Side-chain replacements in a minibinder against an actinomycete isomerase domain

The target is a mycothiol-dependent maleylpyruvate isomerase metal-binding domain-containing protein from Actinomycetes, possibly just one domain of it. The binder is a helical protein of 67 residues. Every structure here is a computed model, and every binding outcome is a prediction drawn from such models, with nothing measured.

Target sequence: MAHLTELHGTAMGEFDRRVREVKLTDWALPTPCADWDVHDLVNHLTTEQLWVPLLLGGARVEEVGDRLDGDNLGEEPITTWEVASREARTAWLAPSSLESTVHLSFGDAPAELYLWQMTFDLTVHAWDLARALGTDERLDPDLVKEVHAWLSDQDLGPGPMFGAPVEVGPDASPQDRLIARTGRTP

Starting binder: MEPEEVRAYRSYRPRMKRAVRRLRAEGNGDLTIDEILERAAAELPDGPSERYARLLLARRRARRAAQ

Predicted complex (target, then binder):
């Protein structure tokens, strides 16, 4: 799926550029995710990147255990994010990675579904990080369109990270519609 | 030596997280980030933690004004 791996690259770039904007004192800023400050949000996605080469390599959640629980950012959080994200991207781009099955906590899934979920997560959390920092919230419009189309085909209810859809007006932008769909107020 | 901001962050972050979590749990789920920061800063004792919260608010406001 050449298009999906391009979308993933765009989503990775959207989150990465906001991580690089985080200044030393910004780490304690609240985010739109009710339980997470900026440090928690970046740690969440960094941890998700650390999982990628393990899951694509066939690891099962129980084999990894609690090794990735807690704070994985350490004393150099931006560097840690950059290394983890680069290694995850390398794993996704390896030949035949999308032909594999991954062993997720809720069951086995095609690697392609896992990549869609990662692309969606990176996209929405790039917006969360921008909102928290007070920086440019604008996401790539083709990314927004494709992620929203994918999300509309999924049977997702409210969850720990996503609330019930928020209503928007008839003039809402495509991005505002996506963000509201996830239970966030644009 | 590390800036005063780093020392403030290390002693302050847990207090900020508790204040924000409490404000959100008390039915303040519609508050903007700036409103949360304002209320949290008002609840902190005068000193480094309060100055840190006000620094965050001021920085965020400057960034939004530049957009």
């Amino acid at each position: 799926m050449a298009h999906l791996t391009e979308l993933h690259g765009t989503a990775m770039g959207e989150f990465d550029r906001r991580v690089r904007e985080v200044k030393l004192t910004d780490w304690a800023l609240p985010t739109p995710c009710a339980d997470w400050d900026v440090h928690d949000l970046v740690n969440h996605l960094t941890t998700e990147q650390l999982w990628v080469p393990l899951l694509l390599g066939g690891a099962r959640v129980e084999e990894v255990g609690d090794r990735l629980d807690g704070d994985n950012l350490g004393e150099e959080p931006i560097t840690t994010w950059e290394v983890a994200s680069r290694e995850a991207r390398t794993a996704w781009l390896a030949p035949s990675s999308l032909e594999s099955t991954v062993h997720l906590s809720f069951g086995d899934a095609p690697a392609e579904l896992y990549l869609w979920q990662m692309t969606f997560d990176l996209t929405v959390h790039a917006w969360d990080l921008a909102r928290a920092l007070g920086t440019d919230e604008r996401l790539d419009p083709d990314l927004v369109k494709e992620v929203h189309a994918w999300l509309s085909d999924q049977d997702l209810g409210p969850g720990p990270m996503f609330g019930a859809p928020v209503e928007v007006g008839p003039d809402a932008s495509p991005q505002d519609r996506l963000i509201a769909r996830t239970g966030r107020t644009p | 030596m590390e800036p005063e901001e780093v020392r403030a962050y290390r002693s302050y972050r847990p207090r900020m997280k508790r204040a924000v979590r409490r404000l959100r749990a008390e039915g303040n789920g519609d508050l903007t980030i700036d409103e949360i920061l304002e209320r949290a800063a008002a609840e902190l004792p005068d000193g480094p933690s309060e100055r840190y919260a006000r620094l965050l608010l001021a920085r965020r406001r400057a960034r939004r004004a530049a957009q």

The site is largely made of loops. One stretch of the target, from Lys23 to Asp40, presents the nonpolar Ala28, Leu29 and Pro30 between the acidic Asp26, Asp37 and Asp40. Beside it, a helix ends at Arg131, Ala132 and Leu133 and turns into a loop at Gly134. The binder's first two helices lie against the first stretch, and its third reaches across both. Each variant is compared with the parent sequence, meaning the best design up to that point.

1. With L37M and R60Q in place, predicted binding is weaker than for the parent sequence. In the binder's second helix, Met37 covers target Leu29 and Pro30 as leucine does. In the third, Arg60 hydrogen-bonds to the backbone of target Arg131 and Ala132, whereas Gln60 bonds to that of Ala132 and Leu133, touches Leu29 and leaves Gly134. Either replacement could be responsible, and neither is kept.

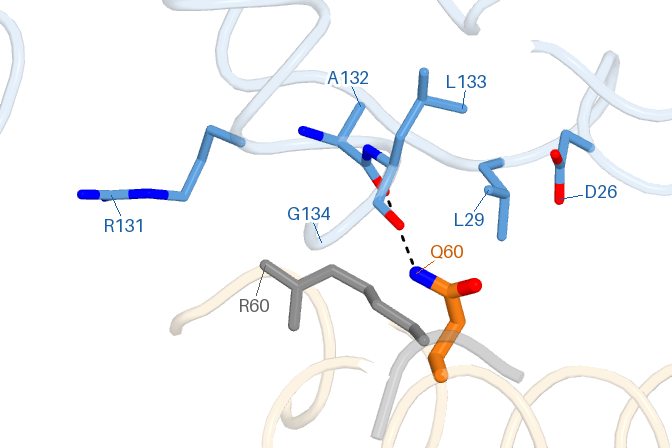
R60Q beside target Leu29 and Arg131 to Gly134, with the old side chain gray, the new one orange and target residues blue. Each close-up shows one of several predicted models, with close polar atoms joined by dashes; the discussion ignores those that don't recur across predictions.

2. The pair E5D and R63K is expected to weaken the complex. Binder Glu5, in the first helix, rests against target Thr25, which the shorter aspartate no longer holds. In the third helix, Lys63 preserves the arginine's hydrogen bond to the target's Leu133 backbone but loses its salt bridge to Asp26. Each replacement conserves charge yet gives up a contact, so the cost cannot be assigned to one.

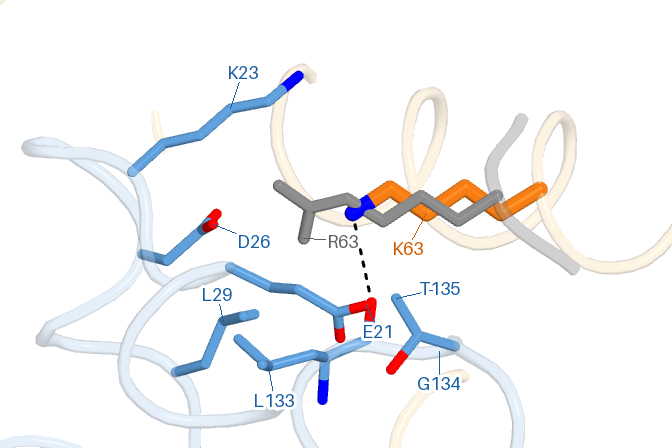
R63K near target Asp26, Leu133 and Gly134.

3. For binding to the target, R13Y is predicted to be detrimental. Arg13, in the binder's first helix, lies against target Ala28 and His39 and forms salt bridges with Asp37 and Asp40. Tyrosine sits on Trp27 and Ala28 and hydrogen-bonds to Asp37, but brings no charge. Binder Lys17 and Arg21 pick up salt bridges to these aspartates, apparently without making up for a cation placed between them.

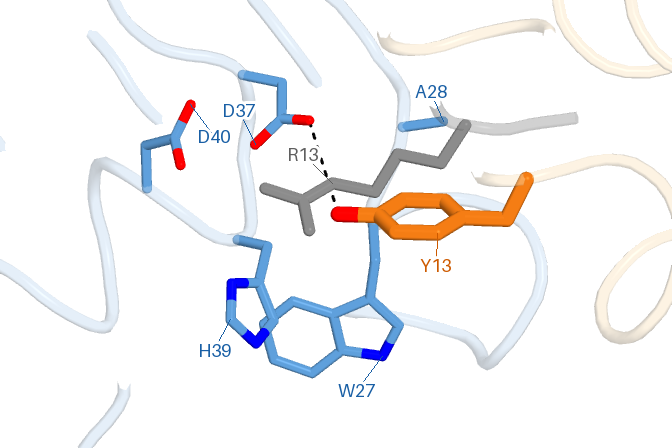
R13Y with target Trp27, Ala28, Asp37, His39 and Asp40.

4. If R13L and L37E go ahead, the parent sequence is predicted to be the better binder by far. The variant has no reliable docked position, so its contacts cannot be read. The parent's geometry suggests a double mismatch: Leu13 offers no charge to target Asp37 and Asp40, while Glu37 brings a carboxylate to the nonpolar Leu29 and Pro30. Their separate shares are unknown.

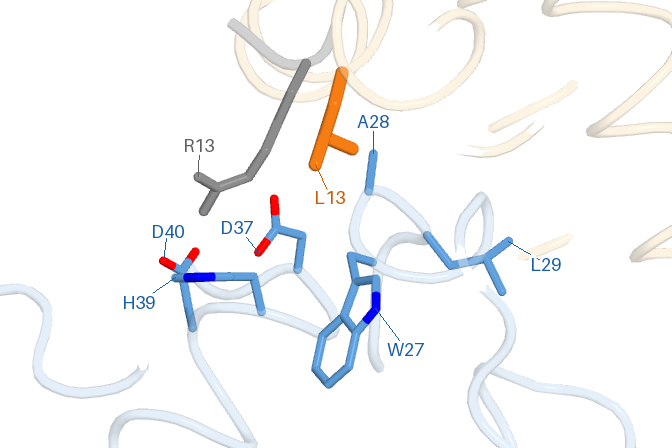
R13L, with the variant laid onto the parent's pose, near target Ala28, Asp37, His39 and Asp40.

5. Taken alone, the R60F variant may well bind about as tightly as the parent sequence in the model. Phenylalanine gives up the arginine's backbone hydrogen bonds and lays its ring over target Ala132, Leu133 and Gly134. It also removes a positive charge from beside target Arg131. Better packing and less repulsion plausibly offset the lost bonds, and the parent stays.

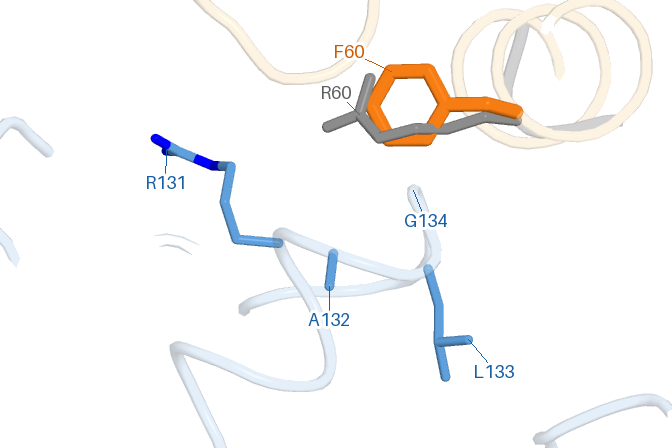
R60F against target Arg131, Ala132, Leu133 and Gly134.

6. The modelled interface after R63E is plausibly less stable. The glutamate finds a salt bridge with target Lys23, but the arginine's links to Asp26 and the Leu133 backbone are gone. Binder Arg60 and Arg64 also lose their packing on target Gly134. This single replacement suggests that tying the two parts of the site together is worth more than an ion pair elsewhere.

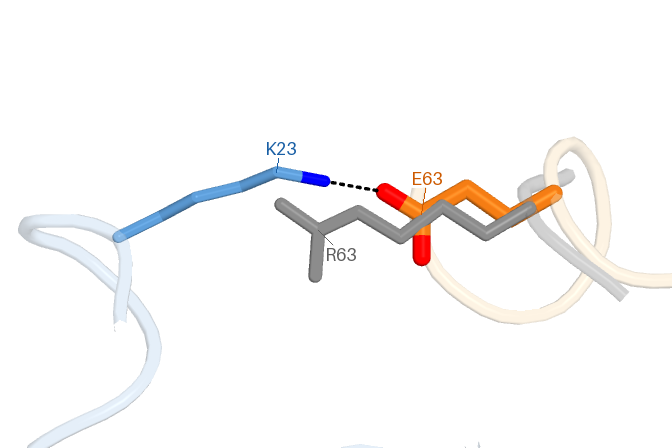
R63E near target Lys23, with the old binder laid onto the new pose.

7. With L55F and R63Y in place, computed binding is weaker than for the parent sequence. In the binder's third helix, Leu55 only grazes target Thr25, and phenylalanine makes fuller contact. Tyr63 lies on target Gly134 and Thr135, abandoning Asp26 and the Leu133 hydrogen bond. Loss of the Asp26 salt bridge again accompanies a poorer result, although Phe55 may contribute.

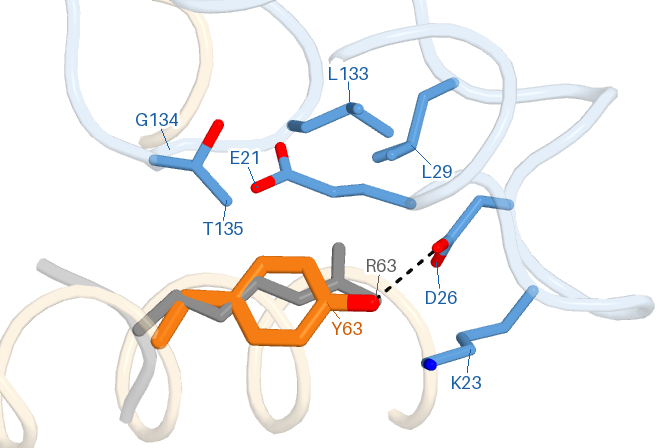
R63Y near target Asp26, Leu133, Gly134 and Thr135.

8. E5K is expected to leave the strength of the complex essentially unchanged. The glutamate's contact with target Thr25 gives way to a glancing one between lysine and Leu24, and binder Arg10 gains a salt bridge to target Glu75. Tolerance of a charge reversal suggests that binder position 5 is peripheral. The parent is retained.

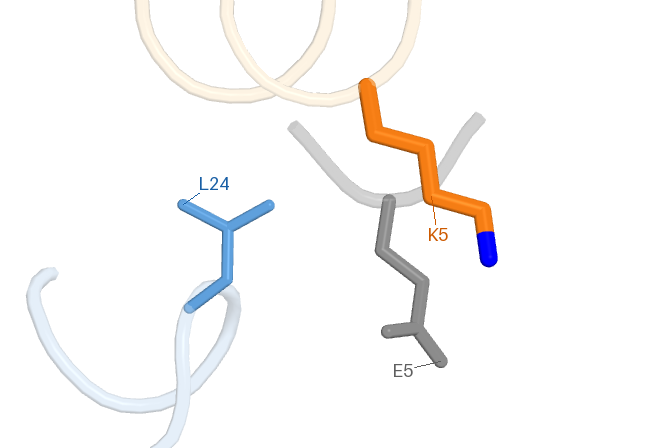
E5K near target Leu24, with the old binder laid onto the new pose.

9. For predicted binding, R60E is severely detrimental. One might expect glutamate to pair with target Arg131, but it makes no lasting contact and the binder shifts. Binder Leu56 comes off target Thr25 and Leu29, and binder Leu37 comes off Pro30. A likely explanation is that the end of the target helix exposes backbone carbonyl oxygens, which suit a hydrogen-bond donor and tolerate a neutral ring but repel a carboxylate.

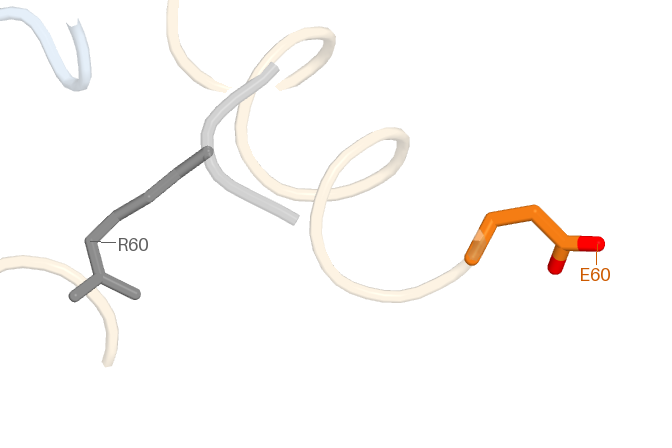
R60E, with the old binder laid onto the new pose and no target residue close enough to draw.

10. If I33A and L56P go ahead, the parent sequence is expected to remain much the better binder. Ile33, in the binder's second helix, covers target Pro30 and Thr31, which alanine fails to do. Pro56 still touches target Thr25 and Leu29 as the leucine does, but proline lacks an amide hydrogen and may distort the third helix. Lost packing and helix strain are both credible causes.

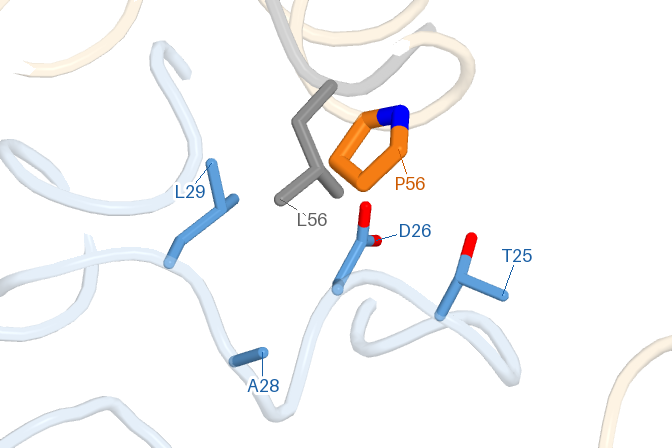
L56P beside target Thr25, Asp26, Ala28 and Leu29.

11. Taken alone, the R15K variant may well bind more tightly than the parent sequence, according to the prediction. Neither arginine nor lysine at this first-helix position has a persistent target contact. Binder Ile36 newly settles on target Pro30, but it does so in some unimproved variants too, so the contacts do not explain the gain. R15K is carried into the parent sequence.

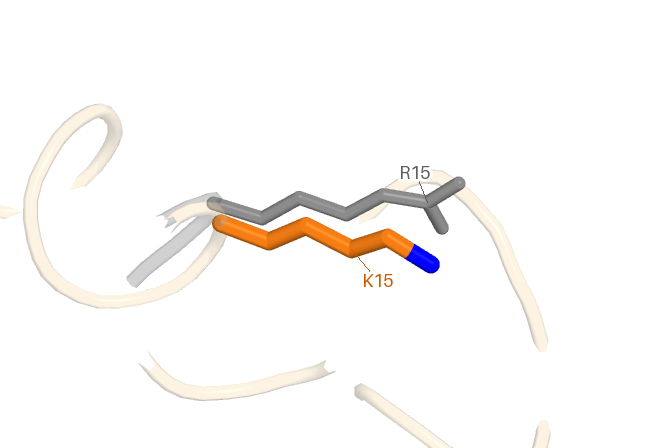
R15K, with no target residue close enough to draw.

12. The modelled interface after A8K and L23V is plausibly more stable. Both positions are in the binder's first helix, and neither engages the target before or after. Binder Tyr9 moves from target Trp27 and Ala28 to Leu24 and Thr25, binder Met16 meets target Ala28, and binder Arg24 loses its hydrogen bond to the target's Ala34 backbone. This suggests a small reseating of the helix, which neither replacement can claim alone. Both join R15K in the parent sequence.

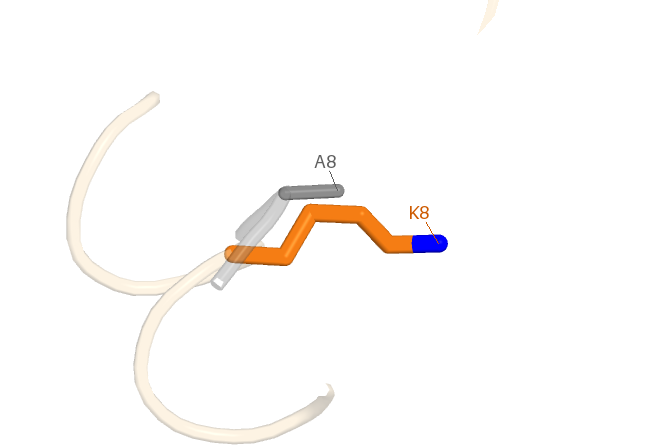
A8K, with no target residue close enough to draw.

13. With V20L and L56Y in place, predicted binding is far weaker than for the parent sequence. Leu20, in the binder's first helix, sits on target Pro30 as valine does, and Tyr56 adds target Ala28 to the leucine's contacts with Thr25 and Leu29. However, binder Ile36 leaves Pro30, and binder Tyr52 loses its hydrogen bond to the Thr25 backbone. One or both larger side chains probably crowd their neighbours.

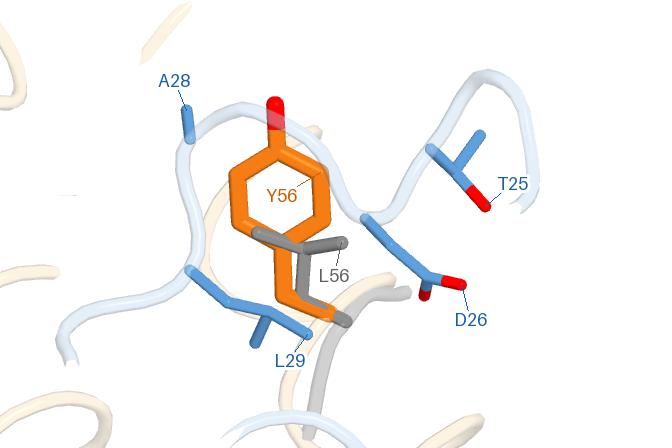
L56Y beside target Thr25, Asp26, Ala28 and Leu29.

14. R60H is expected to leave the complex about as strong as before. Histidine keeps the arginine's hydrogen bonds to the backbone of target Arg131 and Ala132, adds one to Gly134, and lies against Leu133 and Gly134. Binder Leu56 meanwhile loses touch with target Thr25. A ring that can donate hydrogen bonds seems to suit this helix end, but brings no net advantage and is not adopted.

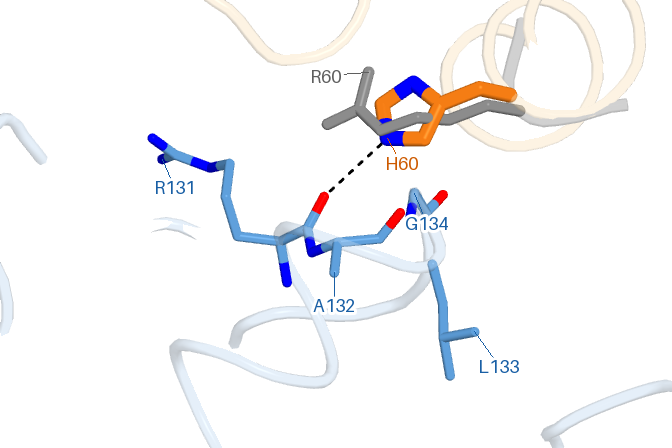
R60H against target Arg131, Ala132, Leu133 and Gly134.

15. For binding to the target, M16L is predicted to be neutral. Met16, in the binder's first helix, rests on target Ala28, which the shorter leucine only brushes. A few other contacts lapse, including that of binder Leu37 with target Leu29. The methionine's reach appears dispensable, but with nothing gained it stays.

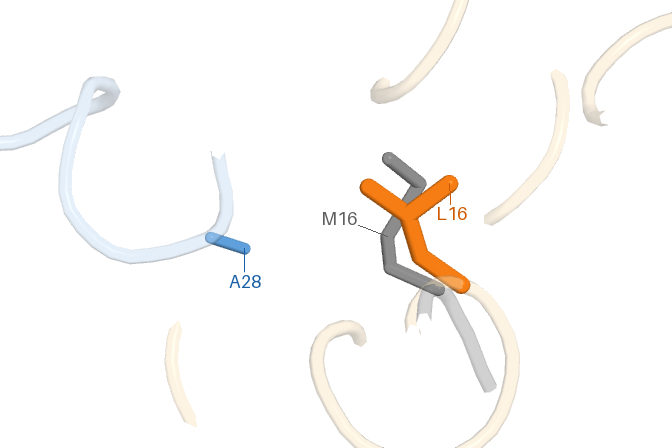
M16L near target Ala28.

16. If R60P goes ahead, the parent sequence is predicted to be much the stronger binder. No trustworthy arrangement of the complex emerges. Proline cannot reproduce the arginine's hydrogen bonds to the target backbone, but neither can phenylalanine, which is tolerated. Disruption of the binder's third helix is therefore the likelier cause.

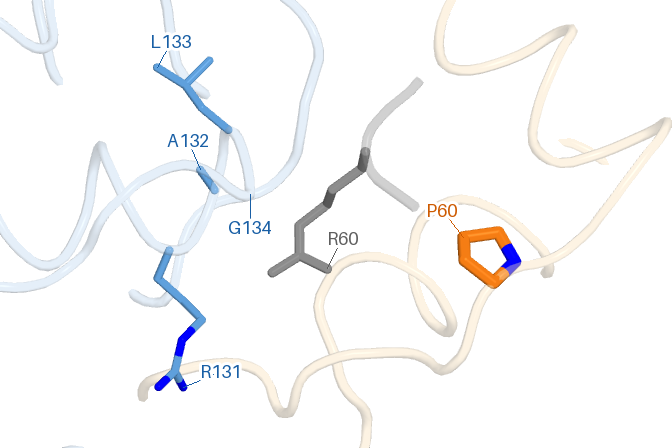
R60P, with the variant laid onto the parent's pose, near target Arg131 to Gly134.

The best design overall is variant 12, which carries A8K, R15K and L23V. It is predicted to bind better than the starting design, with a confidently modelled interface, although none of the three replacements makes steady contact with the target.

Final binder: MEPEEVRKYRSYRPKMKRAVRRVRAEGNGDLTIDEILERAAAELPDGPSERYARLLLARRRARRAAQ

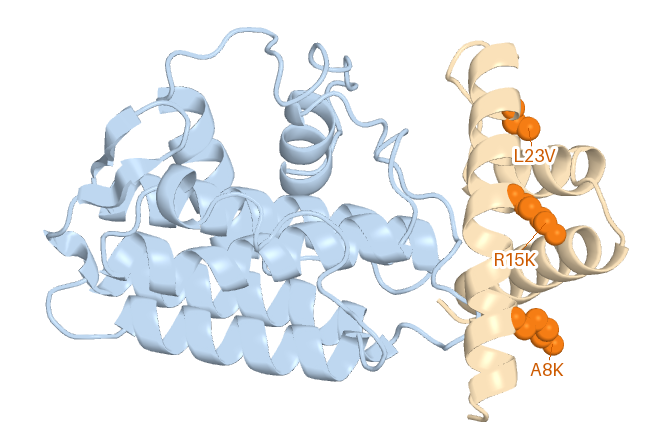
The final complex, with the target pale blue, the binder pale orange and the side chains that differ from the start as orange spheres.

For this target, the predictions favor a nonpolar centre flanked by positive charges. Binder Val20, Ile33, Ile36, Leu37 and Leu56 cover the target's Leu29 and Pro30 region, with Tyr9 and Tyr52 at Thr25. Moderately sized aliphatic side chains look safest in that centre, though the evidence comes from paired replacements. Arginine is favored at binder position 13, facing target Asp37 and Asp40 with support from binder Lys17, and at position 63, linking target Asp26 to the Leu133 backbone. Binder position 60 accepts arginine, histidine or phenylalanine against the target's helix end, while positions 5 and 16 appear forgiving. The predictions argue against acidic residues at binder positions 60 and 63, against proline in the third helix and, more tentatively, against charge or extra bulk in the nonpolar centre.